# Mutating a minibinder against 1-phosphofructokinase

The target was 1-phosphofructokinase from Gammaproteobacteria.

Target sequence: MTDLNFSGFEVTPSDWERFVNDSLTWLGQFDMVCVSGSLPSGVSPEAFTDWMTRLRSQCPCIIFDSSRDALVAGLKASPWLVKPNRRELEIWAGRKLPELKDVIEAAHALREQGIAHVVISLGAEGALWVNASGEWIAKPPSVEVVSTVGAGDSMVGGPDLRPADA

Starting minibinder: MAALGKREGDKLRIKSFWFGDDGKPRSREWTVPISEMDLQHSIDDYFLYMVYDPEARENLLFLLNKNN

Co-folded model of the target and the binder:
């Protein structure tokens, strides 16, 4: 049973180089990049980090929608926004995050690596957004206000996202 | 996978890059109207839209306030 696992999955170094060169060549016509999915088979974490770093150097708006095998490598490139789920954040943090306050704390630790926006997917409970201005939570169909700072405006009754400074 | 994006008026231009089942690099370009993006389908998709457009971020906050 070793046959057709070869037929479509190993990325050769030359094919990786083509992918990298093509994405960087086209990047100048765009102002945002979303990198998602797992680390391609045949691609080292170091090669992935290098590619992400080169993207970041040309485009400030890099969104990294992490996966387990690419997570640490992608985070090393300090993407502008990352969107891990709770489990992926736990893997990065090296500990369980059972309560929302733990998730918020870990999200702020990610921000200190130079990541401007951390969005944590909470599954059916929505998403948590953390940036320099604070923390927000979006929950369909209900909305909760989350604040870690005694900021003067928590009057936004119901909404789960704090307004970001414009 | 990598999706390059640019807002052009009321539309989002996207060029995606990925590896096919044969391990070969592939790409495709398309355009989607921003007004047709479905907020109710996935909050994660709306965060991508929000990153693109600061007005979309404020609209999201307004809509969430309205729904409560």
């Amino acid at each position: 049973m070793t046959d057709l696992n070869f037929s479509g999955f190993e990325v050769t170094p030359s094919d990786w180089e083509r992918f990298v060169n093509d994405s960087l060549t086209w990047l100048g016509q765009f102002d945002m990049v979303c990198v998602s999915g797992s680390l391609p088979s045949g691609v080292s974490p170091e090669a992935f980090t290098d590619w992400m770093t080169r993207l970041r150097s040309q485009c400030p708006c890099i969104i990294f929608d992490s996966s387990r095998d690419a997570l640490v490598a992608g985070l090393k490139a300090s993407p502008w926004l990352v969107k891990p789920n709770r489990r992926e954040l736990e893997i990065w943090a090296g500990r369980k995050l059972p309560e929302l306050k733990d998730v918020i704390e870990a999200a702020h630790a990610l921000r200190e690596q130079g990541i401007a926006h951390v969005v944590i997917s909470l599954g059916a409970e929505g998403a948590l957004w953390v940036n320099a201005s604070g923390e927000w939570i979006a929950k369909p169909p209900s909305v909760e206000v989350v604040s870690t700072v005694g900021a003067g405006d928590s009057m936004v009754g119901g909404p789960d996202l704090r307004p970001a400074d414009a | 996978m990598a999706a390059l994006g640019k807002r052009e008026g009321d539309k989002l231009r996207i060029k995606s890059f990925w590896f096919g089942d044969d391990g070969k690099p592939r790409s495709r370009e398309w355009t989607v109207p921003i007004s047709e993006m479905d907020l109710q389908h996935s909050i994660d998709d709306y965060f991508l839209y929000m990153v693109y457009d600061p007005e979309a971020r404020e609209n999201l906050l307004f809509l969430l306030n309205k729904n409560n």

All structures here were modelled, so every effect on binding is a prediction rather than a measurement.

## Round 1: F17I and E58Q

The F17I, E58Q variant was predicted to bind about as well as the starting design, which remained the parent sequence. Binder Phe17 lay against a target helix at Phe19, Asp22, Ser23 and Trp26. In a shifted pose, isoleucine kept all but Asp22, suggesting that a ring was dispensable. Neither residue at binder position 58 made steady contact.

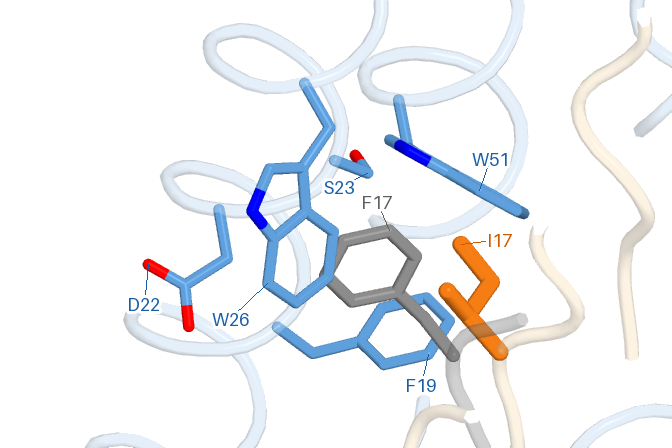
F17I beside target Phe19, Asp22, Ser23 and Trp26, with the old side chain gray, the new one orange and target residues blue. Dashes in these pictures mark polar contacts in a single prediction; the text counts only contacts that most of the models share.

## Round 2: L48K and N68L

Applied to the parent sequence, L48K and N68L were computed to be neutral for binding and were dropped. Lysine gave up the leucine's packing against target Cys34. The new binder Leu68 only grazed target Gly123 and Ala124, where asparagine had made no steady contact.

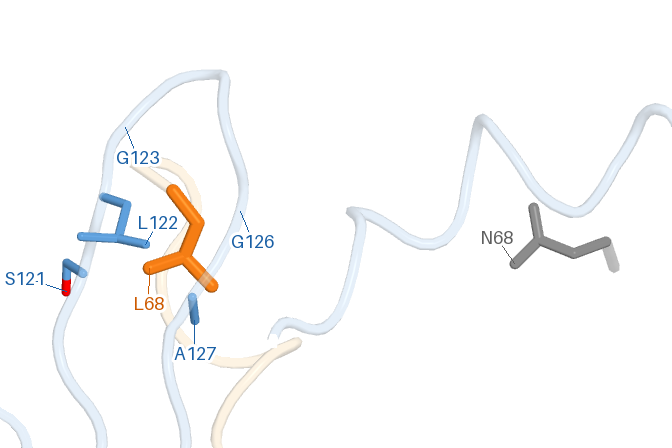
N68L near target Leu122 and Gly123, with the old binder laid onto the new pose.

## Round 3: K15V and W18M

My reading of the prediction was that K15V with W18M left binding unchanged, so neither was kept. Binder Val15 rested on target Trp26 and Phe30 as the lysine had, so those rings probably needed hydrocarbon more than charge. Binder position 18 merely brushed target Phe19 either way.

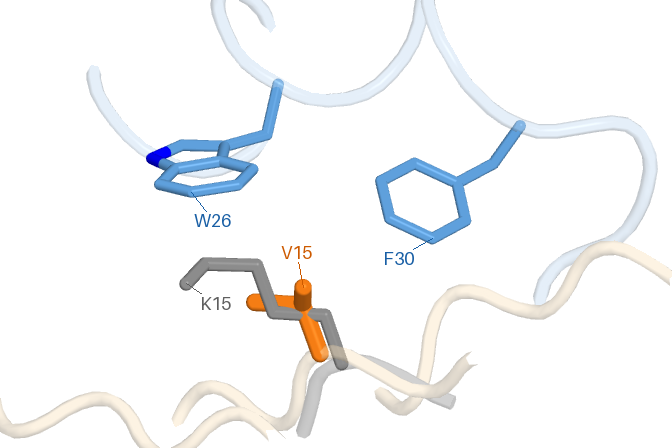
K15V beside target Trp26 and Phe30.

## Round 4: A3R and G23Y

Predicted affinity after A3R and G23Y stood far below that of the parent sequence. Binder Ala3 and Gly23 had made backbone hydrogen bonds to target Cys34 and Gly8, respectively. Bulky side chains may have obstructed such close approaches, but the variant could not be placed reliably, leaving the cause open.

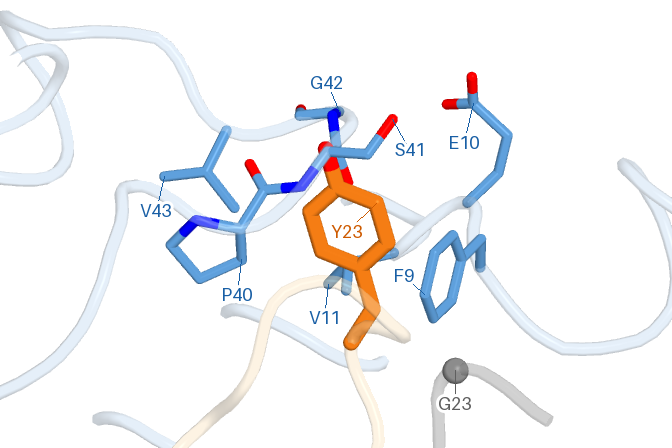
G23Y near target Phe9, Val11 and Pro40, with the variant laid onto the earlier pose.

## Round 5: F47V and R57M

With F47V and R57M, modelled binding came out about the same, and the parent sequence stayed. As the pose shifted, binder position 47 traded target Val119 for Cys34, Ile63 and Lys83, perhaps an even exchange. Binder Met57 lost only the arginine's glancing touch on target Trp129.

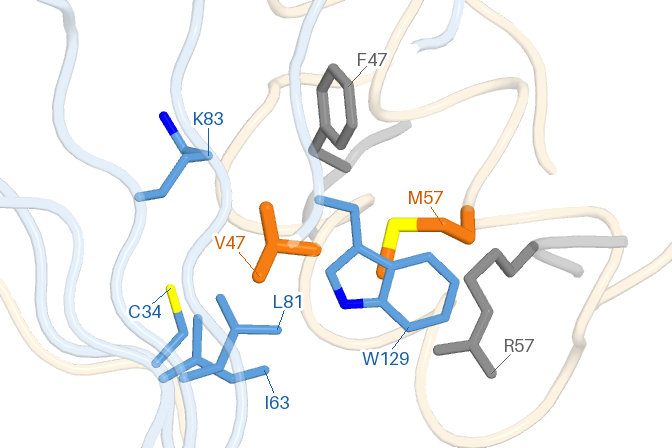
F47V and R57M with target Cys34, Ile63, Lys83 and Trp129, the old binder laid onto the new pose.

## Round 6: M1Q and F19Y

Introduced together, M1Q and F19Y disfavored binding in the model. Binder Gln1 kept the backbone hydrogen bond to target Ser36. Binder Phe19 had nestled among target Val11, Trp16, Phe19 and Pro40, and tyrosine lost Trp16 as the pose moved. Its hydroxyl may have suited this nonpolar pocket poorly, though that mutation was not tested alone.

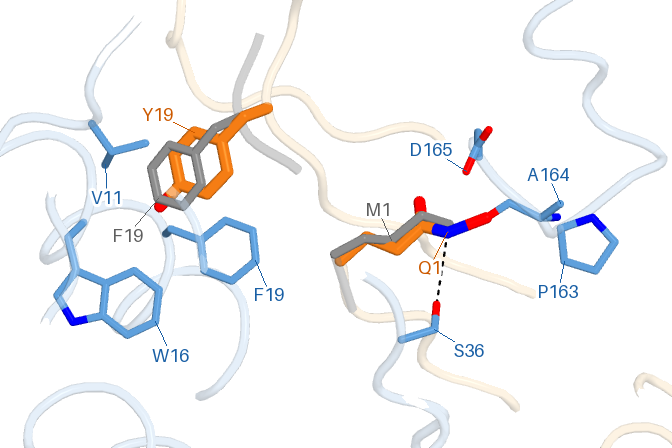
F19Y and M1Q with target Val11, Trp16, Phe19 and Ser36.

## Round 7: M1R and R13V

I took M1R with R13V to strengthen predicted binding, and this variant became the parent sequence. Binder Arg1 kept the backbone bond to target Ser36, while Val13 lost the arginine's hydrogen bond to target Gln29 and most of its contact with Phe30. Those changes did not explain the gain. It may have come from the shifted pose, which brought binder Asp22 onto target Phe9, and binder His41 and Ile43 onto target Trp129.

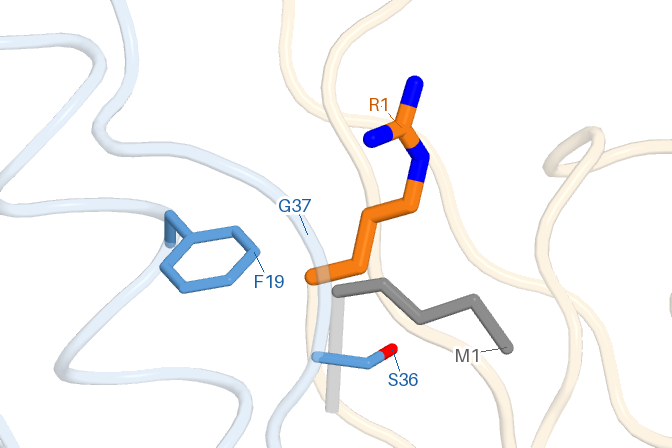
M1R near target Phe19, Ser36 and Gly37.

## Round 8: V13R and D44P

Computed affinity after V13R and D44P rose above that of the parent sequence, and both were carried forward. The restored binder Arg13 regained target Gln29 and Phe30. Binder Asp44, in a loop, had formed a salt bridge with target Lys83 at the start but by now had no steady partner. Proline there packed against target Trp136 and may also have stiffened the loop. Either mutation could have supplied the gain.

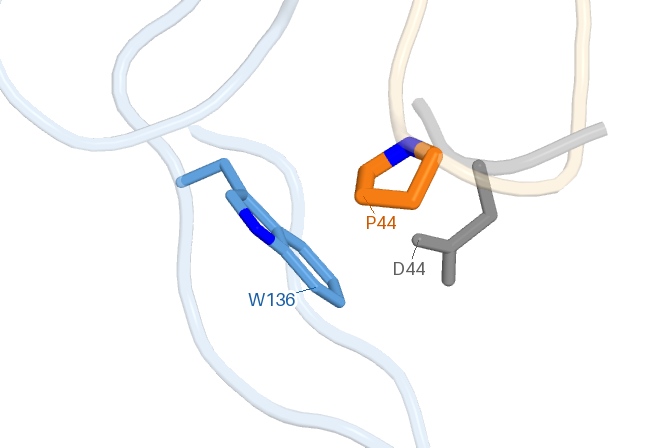
D44P beside target Trp136.

## Round 9: F19N and L39R

The F19N, L39R variant was predicted to bind far worse, and yielded no trustworthy pose. Binder Phe19 had filled the pocket around target Trp16, and binder Leu39 had touched target Ala164. Both mutations put polar groups where nonpolar packing had been, a plausible reason for the large drop.

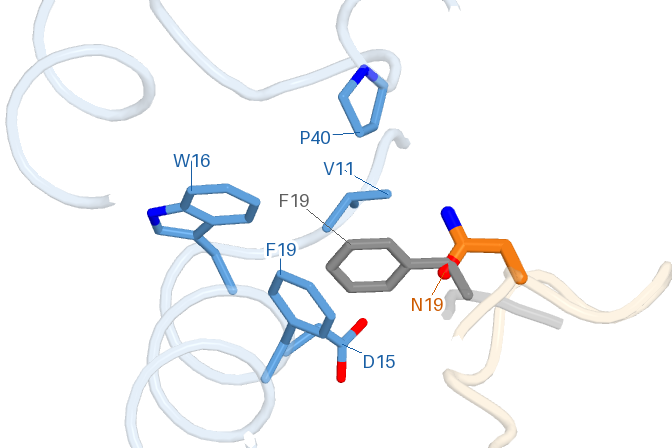
F19N among target Val11, Trp16, Phe19 and Pro40.

## Round 10: R13H and F17A

Made in the parent sequence, R13H and F17A worked against modelled binding. Binder His13 stayed on target Phe30 but lost the hydrogen bond to Gln29. Binder Ala17 reached only target Phe19, giving up Asp22, Ser23 and Trp26. A methyl group was probably too little to cover that helix face, although both losses could have mattered.

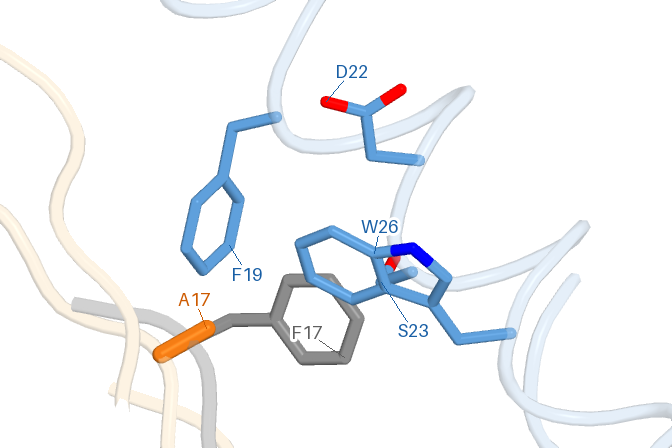
F17A facing target Phe19, Asp22, Ser23 and Trp26.

## Round 11: H41L and L63V

As I read the model, H41L with L63V strengthened binding, and both joined the parent sequence. Binder Leu41 sat on target Ala127 and Trp129 as histidine had, perhaps matching that nonpolar surface better. Binder Val63 kept target Ile63 and Trp80 but gave up Leu81, His117 and Trp129. The pair improved despite shedding contacts, so fit may have mattered more than reach.

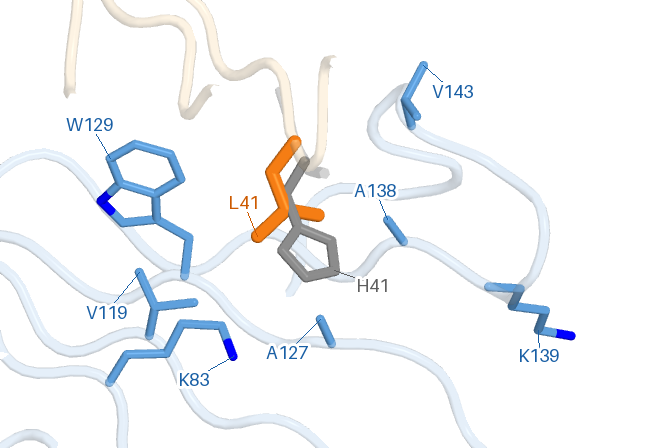
H41L near target Val119, Ala127 and Trp129.

## Round 12: A2I and V63L

After A2I and V63L, expected affinity fell below that of the parent sequence. Binder Ala2 had touched target Trp51, and isoleucine added Phe19, Ser23, Val33, Val35 and Leu55, possibly crowding the place where binder and target strands paired. Binder Leu63 exchanged target Ile63 for Leu81 and Trp129, and may equally have been responsible.

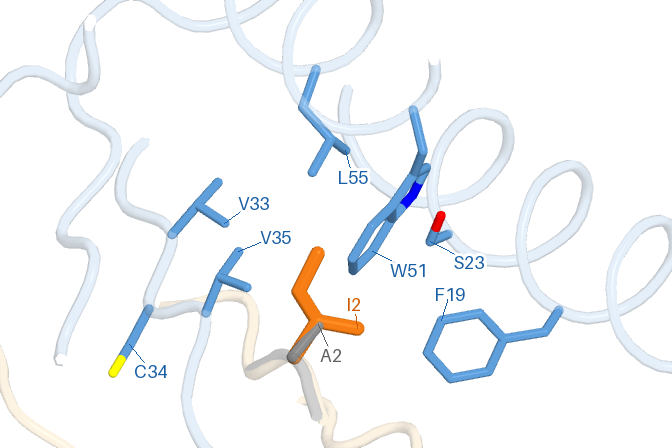
A2I among target Phe19, Val33, Val35 and Trp51.

## Round 13: P44D and V63L

The variant carrying P44D and V63L bound worse in the prediction. Binder Asp44 lost the proline's contact with target Trp136 and found no replacement, while binder Leu63 again reached target Leu81 and left Ile63. This agreed with the earlier gains without separating the two reversions.

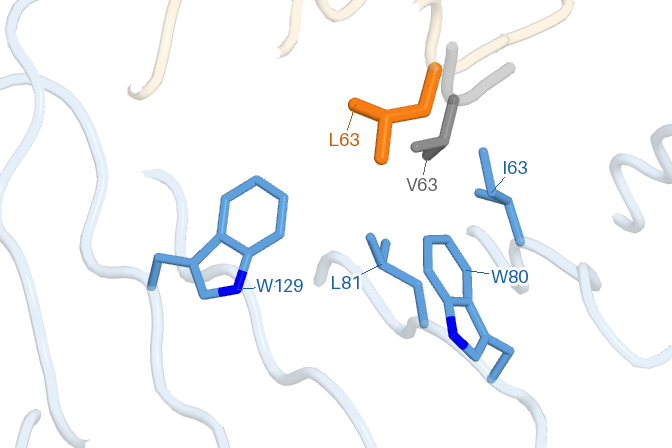
V63L with target Ile63, Trp80, Leu81 and Trp129.

## Round 14: R1V and F17T

Applied together, R1V and F17T were neutral for predicted binding and were not retained. Binder Val1 preserved the backbone bond to target Ser36. Binder Thr17 kept target Phe19, lost Ser23 and Trp26, and hydrogen-bonded to Asp22, which also gained a salt bridge from binder Lys15. These polar contacts, absent with alanine, may have offset the lost packing.

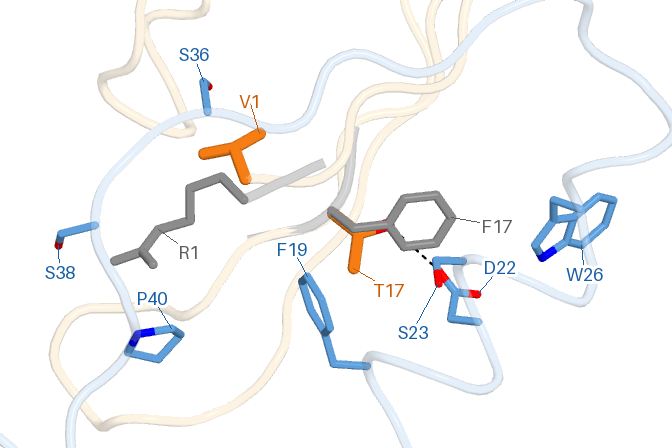
R1V and F17T with target Phe19, Asp22, Trp26 and Ser36.

## Round 15: A2L and K15F

Going by the model, I judged that A2L with K15F weakened binding. Binder Leu2 added target Ser23 to Trp51, and binder Phe15 met target Trp26 and Phe30 just as lysine had. Elsewhere, binder Phe62 left target Cys34. Bulk at binder position 2 was again a suspect, though not an isolated one.

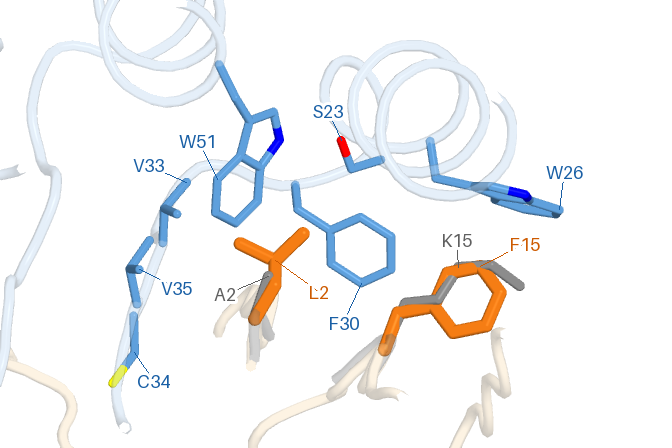
A2L and K15F with target Ser23, Trp26, Phe30 and Trp51.

## Round 16: A3W and F62I

Modelled affinity after A3W and F62I lay below that of the parent sequence. Binder Trp3 kept its backbone bond to target Cys34 and now packed against it too. Binder Phe62 had covered target Met32 and Cys34, whereas isoleucine made no lasting contact in the shifted pose. Either the added bulk or the missing ring could have been costly.

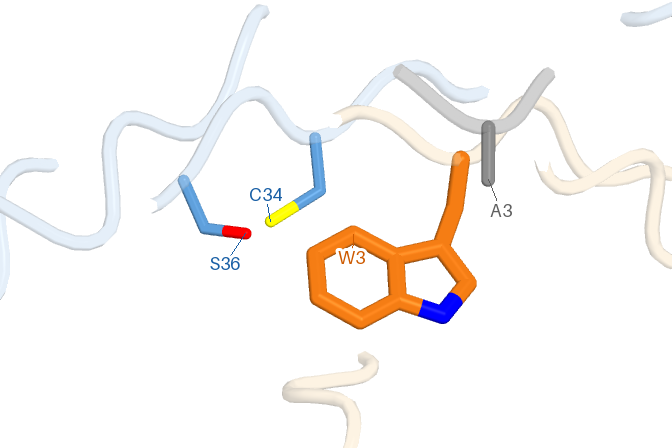
A3W beside target Cys34 and Ser36.

## Round 17: D22L and Q40V

The D22L, Q40V variant was predicted to bind much like the parent sequence and was not adopted. Binder position 22 leaned on target Phe9 whether charged or nonpolar, and binder Val40 lost only the glutamine's faint contact with target Val143.

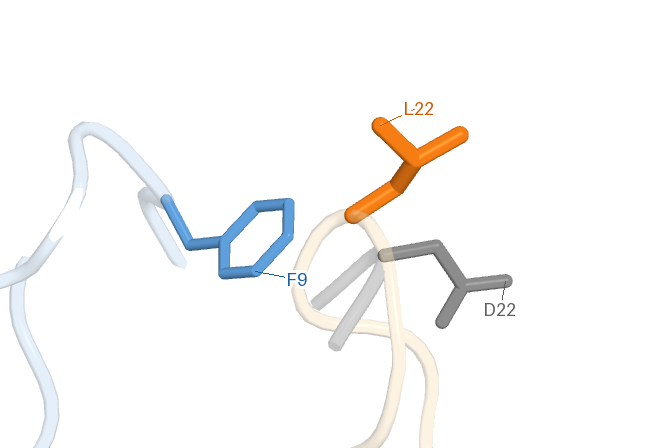
D22L beside target Phe9.

## The design with M1R, H41L, D44P and L63V

The best design overall came from round 11 and was predicted to bind far better than the start, with a confidently modelled interface.

Final sequence: RAALGKREGDKLRIKSFWFGDDGKPRSREWTVPISEMDLQLSIPDYFLYMVYDPEARENLLFVLNKNN

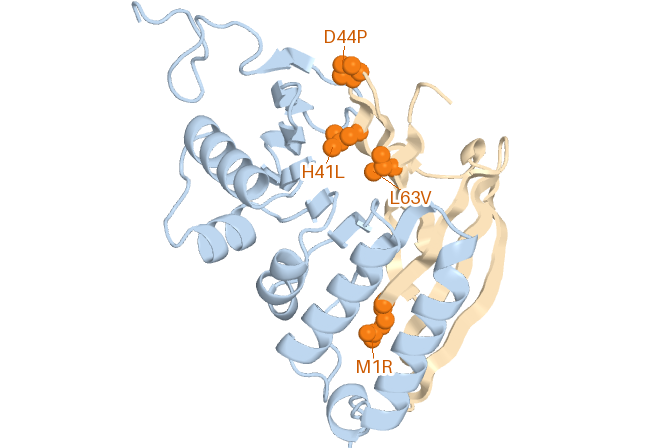
The whole final complex, with the target pale blue, the binder pale orange and side chains that differ from the start as orange spheres.

The predictions favored a first binder strand that paired through its backbone with target Asp31 to Ser36, with binder Leu4 against target Trp26, Leu27, Phe30 and Val33. Binder Phe19 suited the pocket of target Val11, Trp16, Phe19 and Pro40. Along the neighboring target helix, binder position 17 appeared to need either nonpolar coverage or a hydrogen bond to Asp22, while positions 15 and 22 accepted charged or aliphatic side chains.

Elsewhere, the models favored nonpolar binder residues: Leu41 on target Ala127 and Trp129, Pro44 on target Trp136, Phe62 on target Met32 and Cys34, and a compact Val63 on target Ile63 and Trp80. Since mutations came in pairs, each preference remained an inference. On that footing, the predictions argued against bulk at binder positions 2, 3 and 23, polar groups at 19 and 39, and trimming 17 to alanine.